Engineer: An arginine on a loop of the target, a transposase from the Terrabacteria group, lies against the first helix of a 65-residue minibinder.

The target sequence is: MLNDADASGFKKVYLAMGFTDLRRGIDGLATIVRFQFKLDPYDKNTLFLFCGRRCDRIKALLWEGDGFLLMYKRLDNGAFRWPRSADEAMAITDDQYRMLMQGLEIVARHPISELKETPRIM

The starting binder is: DEEDLEELDELADGYETRHAWTKKRGYMIYIYLPGGKRIDVVDKKTESEAVRIALKELKEYLARQ

Here is the predicted structure of the unmutated complex.
């Protein structure tokens, strides 16, 4: 699910800004979504991404309509270039998700995939 | 508990794992092992119980390798 798949299958992808204590499982991470980010962890097909302090691992929380799925990814080598803002969730585009999973920096105000014109002329 | 989950995550590094919960089935943890084998922890009432059992079973598996 987190491997080669892009984010096109999800309604939204949120990235938890800064670092999260990954000792939290489904219950703890859902609590962060609800009470810290003030978002709905039961929003179907919305993926929430959390990065650990070492930047070499992430957890992803998903509500599939009938249950939660919690996914875990650790890099063999390298680190995620994770945005570091306090206590917020940031919606990211399919392109930002792909870049993040490739270890690239994703902080952009208007990524090309959010423009209303065709990408070829951008 | 948080310490058990951290230990499970560290020990399960290198294996695909899935943690899940449904209202009907409760907490589940699957750890995918070489040779098509899988550790299944299913139908647990709490996340802590599922994690503790998964950790125990993974330790037993690794001791036999």
């Amino acid at each position: 699910m987190l491997n080669d798949a892009d984010a096109s299958g999800f309604k939204k992808v949120y990235l938890a800004m800064g670092f999260t204590d990954l000792r939290r499982g489904i219950d703890g991470l859902a609590t962060i979504v609800r009470f810290q980010f003030k978002l709905d962890p039961y929003d179907k097909n919305t993926l929430f991404l959390f990065c650990g302090r070492r930047c070499d691992r992430i957890k992803a929380l998903l509500w599939e309509g009938d249950g939660f799925l919690l996914m875990y990814k650790r890099l063999d080598n390298g680190a995620f270039r994770w945005p570091r803002s306090a206590d917020e969730a940031m919606a990211i585009t399919d392109d930002q998700y792909r870049m993040l999973m490739q270890g690239l920096e994703i902080v952009a105000r208007h990524p090309i995939s959010e423009l209303k014109e065709t990408p070829r002329i951008m | 508990d948080e310490e058990d989950l951290e230990e499970l995550d560290e020990l399960a590094d290198g294996y695909e794992t899935r943690h899940a919960w449904t209202k009907k089935r409760g907490y589940m943890i699957y750890i995918y092992l070489p040779g098509g084998k899988r550790i299944d922890v299913v139908d647990k009432k709490t996340e802590s119980e599922a994690v503790r059992i998964a950790l125990k079973e993974l330790k037993e598996y690794l001791a036999r390798q």

Analyst: Every structure and binding outcome here is a computer prediction, not a measurement.

Engineer: Binder Glu10 forms salt bridges with target Arg54, Arg57 and Arg74, while binder Trp21 rests on target Trp63 and pairs backbones with Phe68. Briefly, p.Glu10Trp/p.Trp21Tyr and binding?

Analyst: Impairs it, by prediction. Trp10 only lies against target Arg74, and Tyr21 keeps the backbone bond but leans on target Phe68 instead of Trp63. The lost salt bridges may be the cost, though neither edit is isolated.

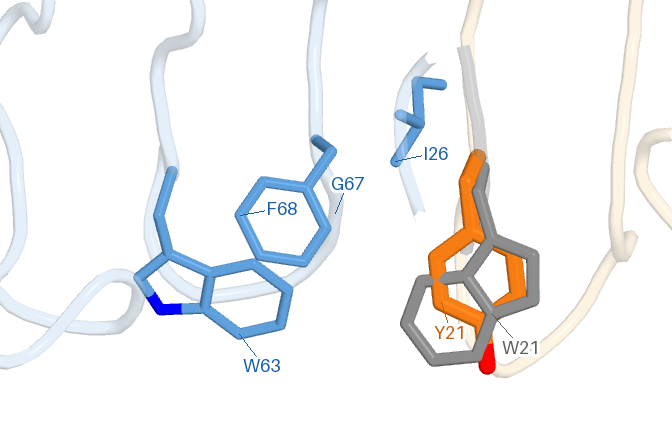
Binder p.Trp21Tyr, old side chain gray and new orange, with target Ile26, Trp63, Gly67 and Phe68 in blue. Throughout, dashed lines are the polar contacts of just the one model drawn; only those that persist from model to model count as bonds in the text.

Engineer: Binder Glu47, in the second helix, touches target Gly25 and Ile26 and hydrogen-bonds to the backbone of Ile26 and Asp27. How would you classify p.Glu10Arg/p.Glu47Phe?

Analyst: Predicted binding is sharply decreased. No reliable bound arrangement emerges, so there are no contacts to read. Arg10 plausibly repels the target's arginines, and phenylalanine cannot make glutamate's hydrogen bonds.

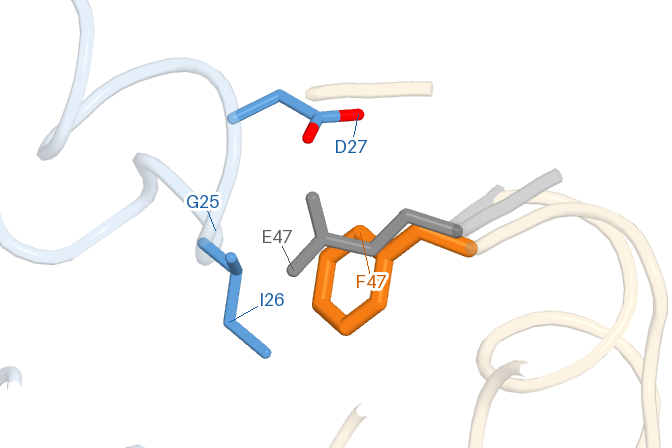
Binder p.Glu47Phe with target Gly25, Ile26 and Asp27.

Engineer: Binder Leu5, in the first helix, sits against target Arg23 and Arg24. Is p.Leu5Met bad news?

Analyst: No, it's good news in the prediction, and this becomes the current lead. Met5 touches only target Arg23, and binder Thr22 leaves target Asp66, so the contacts don't explain the gain.

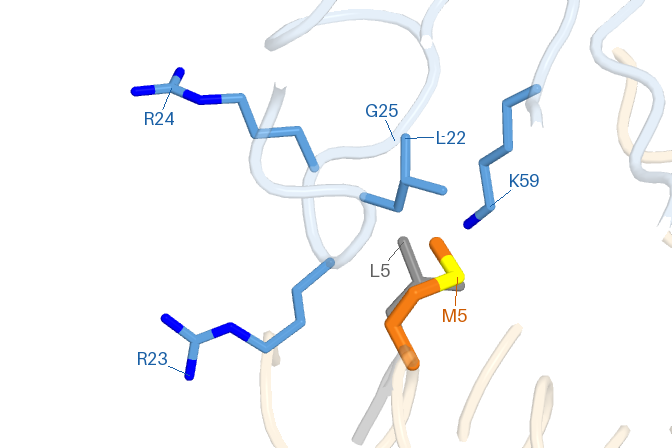
Binder p.Leu5Met with target Leu22, Arg23, Arg24, Gly25 and Lys59.

Engineer: Binder Ala20, in the first strand, grazes target Ile26, Phe68 and Leu69, and binder Glu47 bonds to target Ile26. What does p.Ala20Leu/p.Glu47Leu do?

Analyst: It impairs modelled binding. Leu20 meets target Leu69, but Leu47 retains only target Gly25, and binder Trp21 loses target Trp63. The missing hydrogen bond to the target backbone is one likely cost.

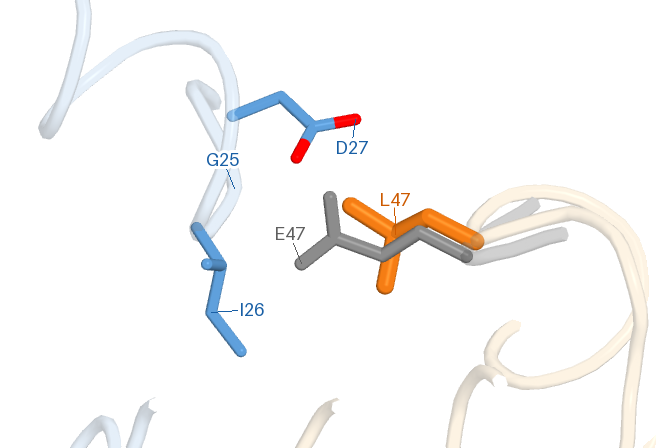
Binder p.Glu47Leu with target Gly25, Ile26 and Asp27.

Engineer: Binder Lys23, in a loop, just brushes target Asp66. With p.Lys23Pro, is binding increased, decreased or unchanged?

Analyst: About unchanged, as computed, so the edit is not kept. Pro23 is equally peripheral, although binder Trp21 gains contact with target Phe68. This loop side chain seems to contribute little.

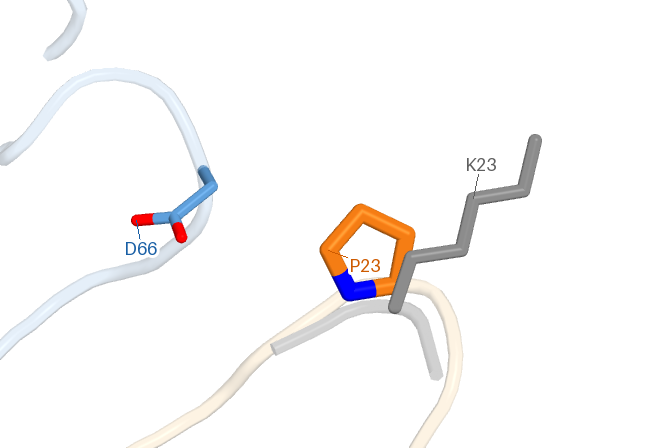
Binder p.Lys23Pro with target Asp66.

Engineer: Binder Glu6 lies against target Arg23, and binder Tyr27, in the second strand, hydrogen-bonds to target Asp27. Is p.Glu6Asp/p.Tyr27His bad news?

Analyst: Yes, very bad news for predicted binding. Asp6 still reaches target Arg23 and binder Trp21 picks up target Gly67, but His27 has no stable partner. Histidine may be too short to replace tyrosine's hydroxyl, though Asp6 could share the blame.

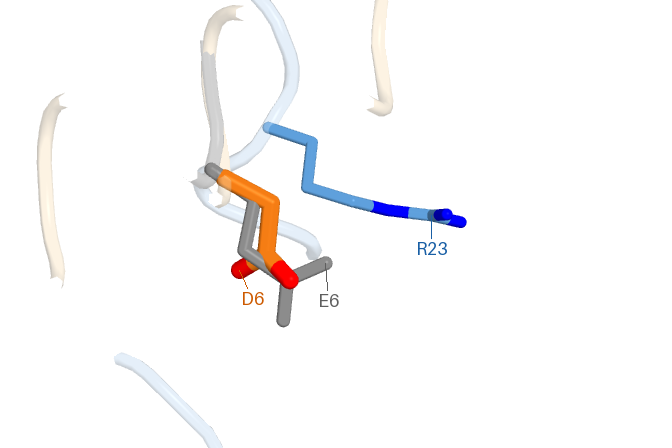
Binder p.Glu6Asp with target Arg23.

Engineer: Binder Glu2 forms a salt bridge with target Arg23 but sits near the negative Asp21. Binder Tyr30 has no lasting target contact. Briefly, p.Glu2Phe/p.Tyr30Phe and binding?

Analyst: Improves it, by prediction, and both edits join the current lead. Phe2 rests on target Arg23, while Phe30 stays off the interface. An aromatic ring suits arginine's flat face, and the repulsion is gone, which may explain the gain. Phe30 could also help indirectly.

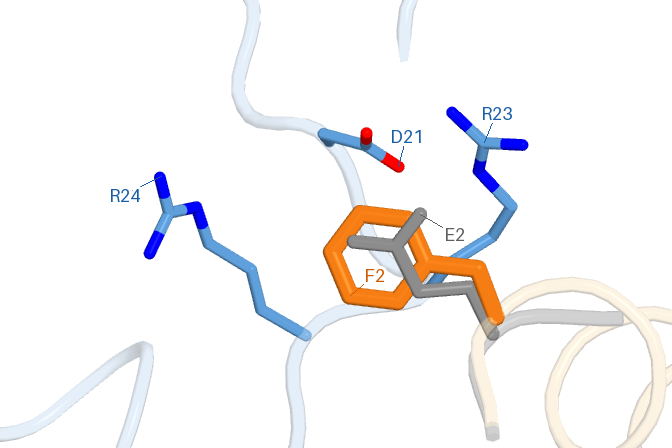
Binder p.Glu2Phe with target Asp21, Arg23 and Arg24.

Engineer: Binder Asp13, in a loop, pairs with the charge of target Arg74, and binder Ala20 skims target Ile26 and Phe68. How would you classify p.Asp13Ala/p.Ala20Lys?

Analyst: Computed binding is increased, and both edits carry forward. Ala13 still touches target Arg74, without the salt bridge. Lys20 bridges to target Glu64 and lies along Leu69. Lysine's long stem and charged tip appear to suit that pair, but this step cannot divide the credit.

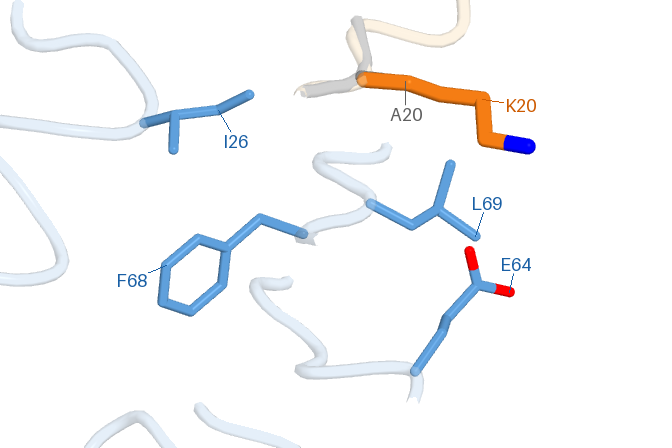
Binder p.Ala20Lys with target Ile26, Glu64, Phe68 and Leu69.

Engineer: Binder His19 touches target Leu70, and their backbones hydrogen-bond. Is p.His19Gln bad news?

Analyst: Neither good nor bad in the prediction, so the current lead stands. Gln19 keeps both interactions, while binder Glu47 no longer nestles against target Ile26. Strand pairing uses the backbone, which probably explains the tolerance.

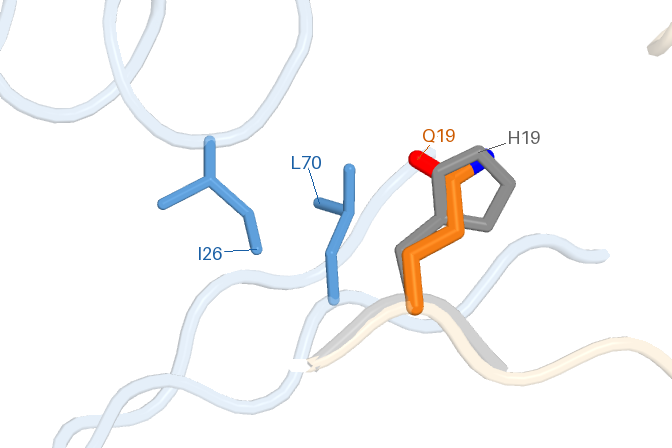
Binder p.His19Gln with target Ile26 and Leu70.

Engineer: Binder Lys20 engages target Glu64 and Leu69, and binder Trp21 pairs with the backbone of target Phe68. What does p.Lys20Glu/p.Trp21Phe do?

Analyst: It impairs expected binding. Glu20 keeps target Leu69 but loses the salt bridge, and Phe21 adds packing against target Phe68. Binder Thr22 leaves target Asp66, while binder Glu47 gains a bond to the backbone of target Asp27. Reversing the charge near target Glu64 is the likelier cause, though unproven.

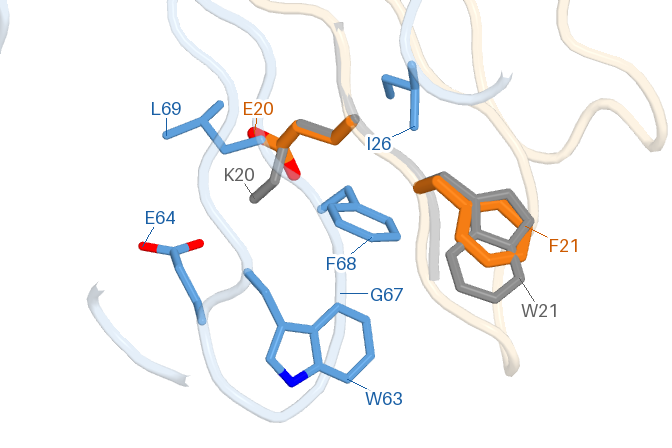
Binder p.Lys20Glu/p.Trp21Phe with target Ile26, Trp63, Glu64, Gly67, Phe68 and Leu69.

Engineer: Binder Asp9, in the first helix, forms a salt bridge with target Lys59 and touches Tyr72. Does p.Asp9Leu leave binding increased, decreased or unchanged?

Analyst: Decreased, as modelled. Leu9 fits against target Leu22, Lys59 and Tyr72, but the added hydrophobic contact apparently cannot repay the lost charge pair.

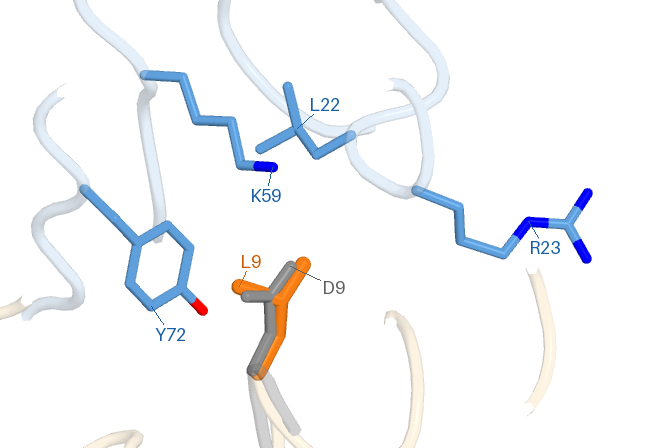
Binder p.Asp9Leu with target Leu22, Arg23, Lys59 and Tyr72.

Engineer: Binder Lys20 bridges to target Glu64, and binder Glu47 holds target Gly25 and Ile26. Is p.Lys20Ser/p.Glu47Ile bad news?

Analyst: Yes, predicted binding falls steeply. Ser20 hydrogen-bonds to the backbone of target Phe68, but lysine's contacts vanish, and Ile47 finds no lasting partner. Giving up both polar anchors together probably accounts for the size of the fall.

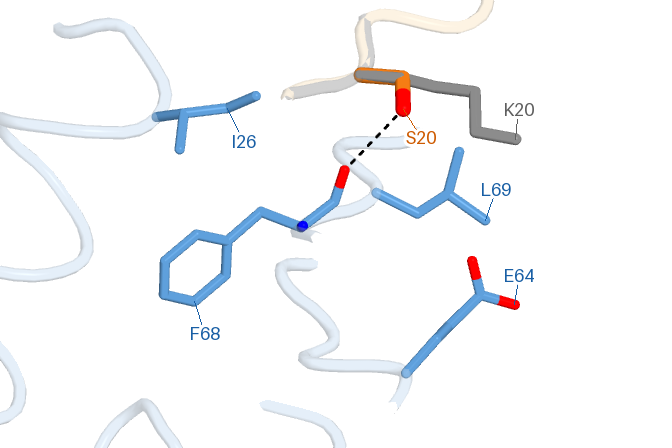
Binder p.Lys20Ser with target Ile26, Glu64, Phe68 and Leu69.

Engineer: Back to binder Asp9, against target Lys59 and Tyr72. Briefly, p.Asp9Glu and binding?

Analyst: Impairs it greatly, by prediction. Glu9 keeps the same partners, salt bridge included, and binder Glu47 gains a bond to the backbone of target Asp27. The contacts don't explain this. Perhaps the longer side chain fits only with strain.

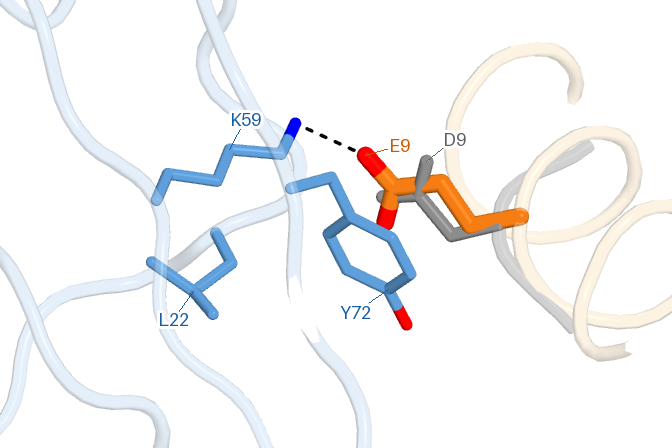
Binder p.Asp9Glu with target Leu22, Lys59 and Tyr72.

Engineer: Binder Met5 lies along target Arg23. How would you classify p.Met5Val?

Analyst: Computed binding is decreased, although Val5 still touches that arginine. Since leucine also trails methionine, a flexible, unbranched chain may settle here better than a branched one.

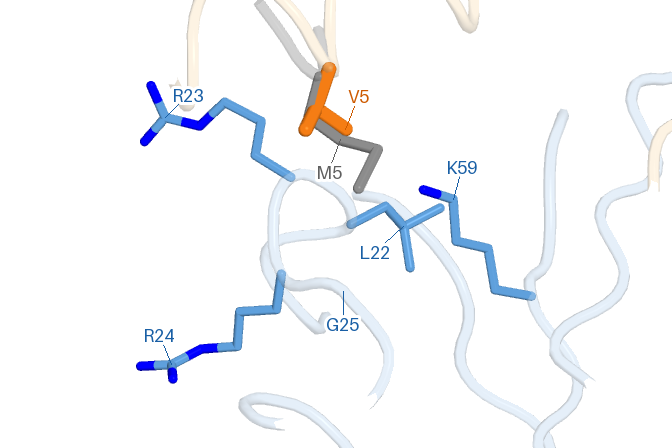
Binder p.Met5Val with target Leu22, Arg23, Arg24, Gly25 and Lys59.

Engineer: Binder Phe2 covers target Arg23, and binder Asp9 pairs with target Lys59. Is p.Phe2Ser/p.Asp9Ser bad news?

Analyst: Yes, modelled binding is far weaker. Ser2 still touches target Arg23 and Ser9 touches target Tyr72, but the salt bridge disappears, and binder Tyr27 stops resting on target Asp27. Losing the ring and losing the charge may both matter.

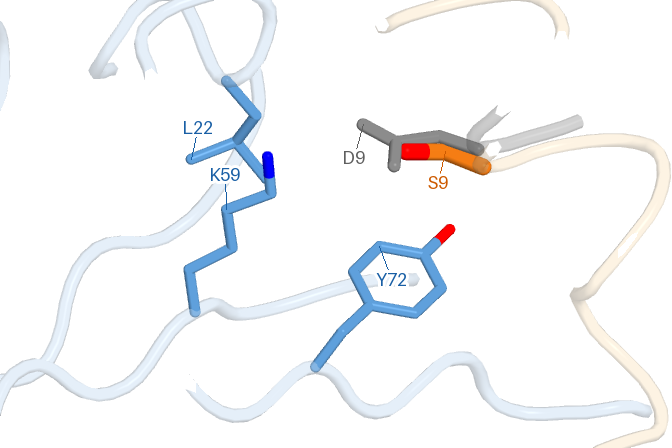
Binder p.Asp9Ser with target Leu22, Lys59 and Tyr72.

Engineer: Binder His19 pairs with target Leu70, while binder Lys44, in a loop, makes no regular target contact. What does p.His19Ala/p.Lys44Ala do?

Analyst: Essentially nothing to predicted binding, and neither edit is kept. Ala19 loses the packing against target Leu70 but retains the backbone bond, and Ala44 stays clear. Again, the backbone seems to be what counts at binder position 19.

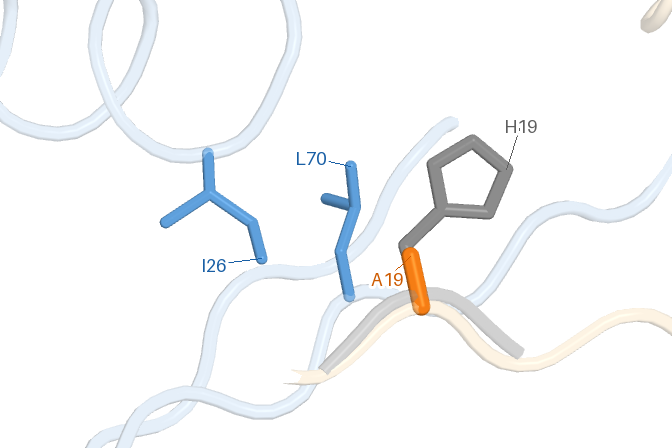
Binder p.His19Ala with target Ile26 and Leu70.

Engineer: Binder Phe2 and Met5 both lean on target Arg23. With p.Phe2Ser/p.Met5Arg, is binding increased, decreased or unchanged?

Analyst: Greatly decreased, as computed. Both replacements touch target Arg23, and Arg5 also reaches target Gly25, while binder Tyr27 loses its packing against target Asp27. The step swaps hydrophobic cover for a small polar group and a positive charge, probably a poor match for arginine.

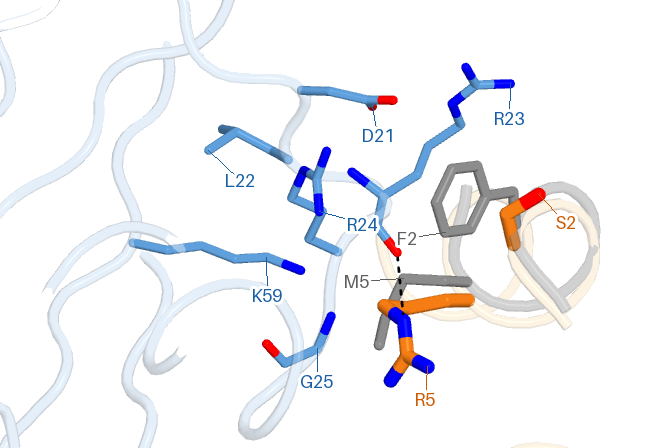
Binder p.Phe2Ser/p.Met5Arg with target Asp21, Leu22, Arg23, Arg24, Gly25 and Lys59.

Engineer: Binder Met5 touches target Arg23, and binder Glu47 bonds to the backbone of target Ile26. Is p.Met5Leu/p.Glu47Phe bad news?

Analyst: Yes, very bad news in the prediction. Leu5 keeps target Arg23, Phe47 keeps only target Gly25, and binder Tyr27 again loses its packing against target Asp27. Leucine already trails methionine on its own, and the missing hydrogen bond likely adds to that.

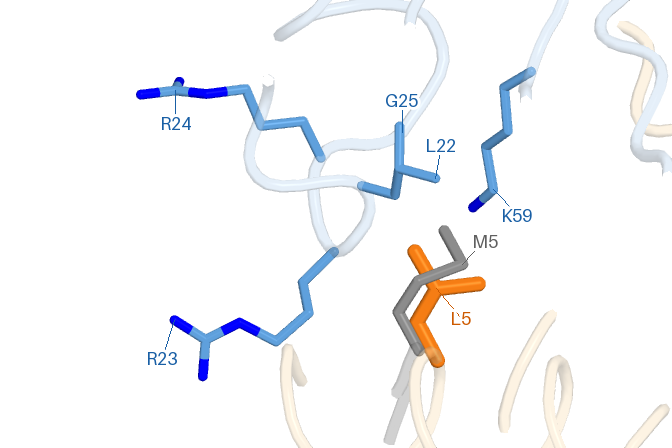
Binder p.Met5Leu with target Leu22, Arg23, Arg24, Gly25 and Lys59.

Engineer: Which design comes out best overall?

Analyst: The current lead, carrying p.Glu2Phe/p.Leu5Met/p.Asp13Ala/p.Ala20Lys/p.Tyr30Phe. It is predicted to bind far better than the start, with a confidently modelled interface.

Its sequence is: DFEDMEELDELAAGYETRHKWTKKRGYMIFIYLPGGKRIDVVDKKTESEAVRIALKELKEYLARQ

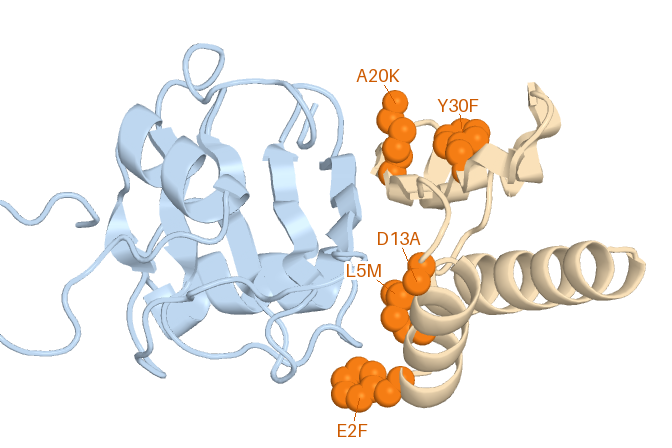
The whole final complex, target pale blue and binder pale orange, with side chains that differ from the start as orange spheres.

Engineer: So what does this target want from a binder?

Analyst: The predictions favor a helix that covers target Arg23 with an aromatic ring at binder position 2 and methionine at 5, alongside Glu6. Further along they favor acids, with binder Asp9 facing target Lys59 and binder Glu10 facing target Arg57 and Arg74.

They also favor a strand whose backbone pairs with target Leu70 and Phe68 at binder positions 19 and 21, with Lys20 between them reaching target Glu64. Hydrogen bonds from binder Tyr27 to target Asp27, and from binder Glu47 to the backbone of target Ile26, complete the interface. Binder positions 19 and 23 appear tolerant.

They disfavor replacing binder Asp9, even with glutamate, and putting leucine or valine at position 5. On the less certain evidence of paired edits, the binder should also avoid serine at 2, arginine at 5 or 10, an acid at 20, histidine at 27 and hydrophobic side chains at 47.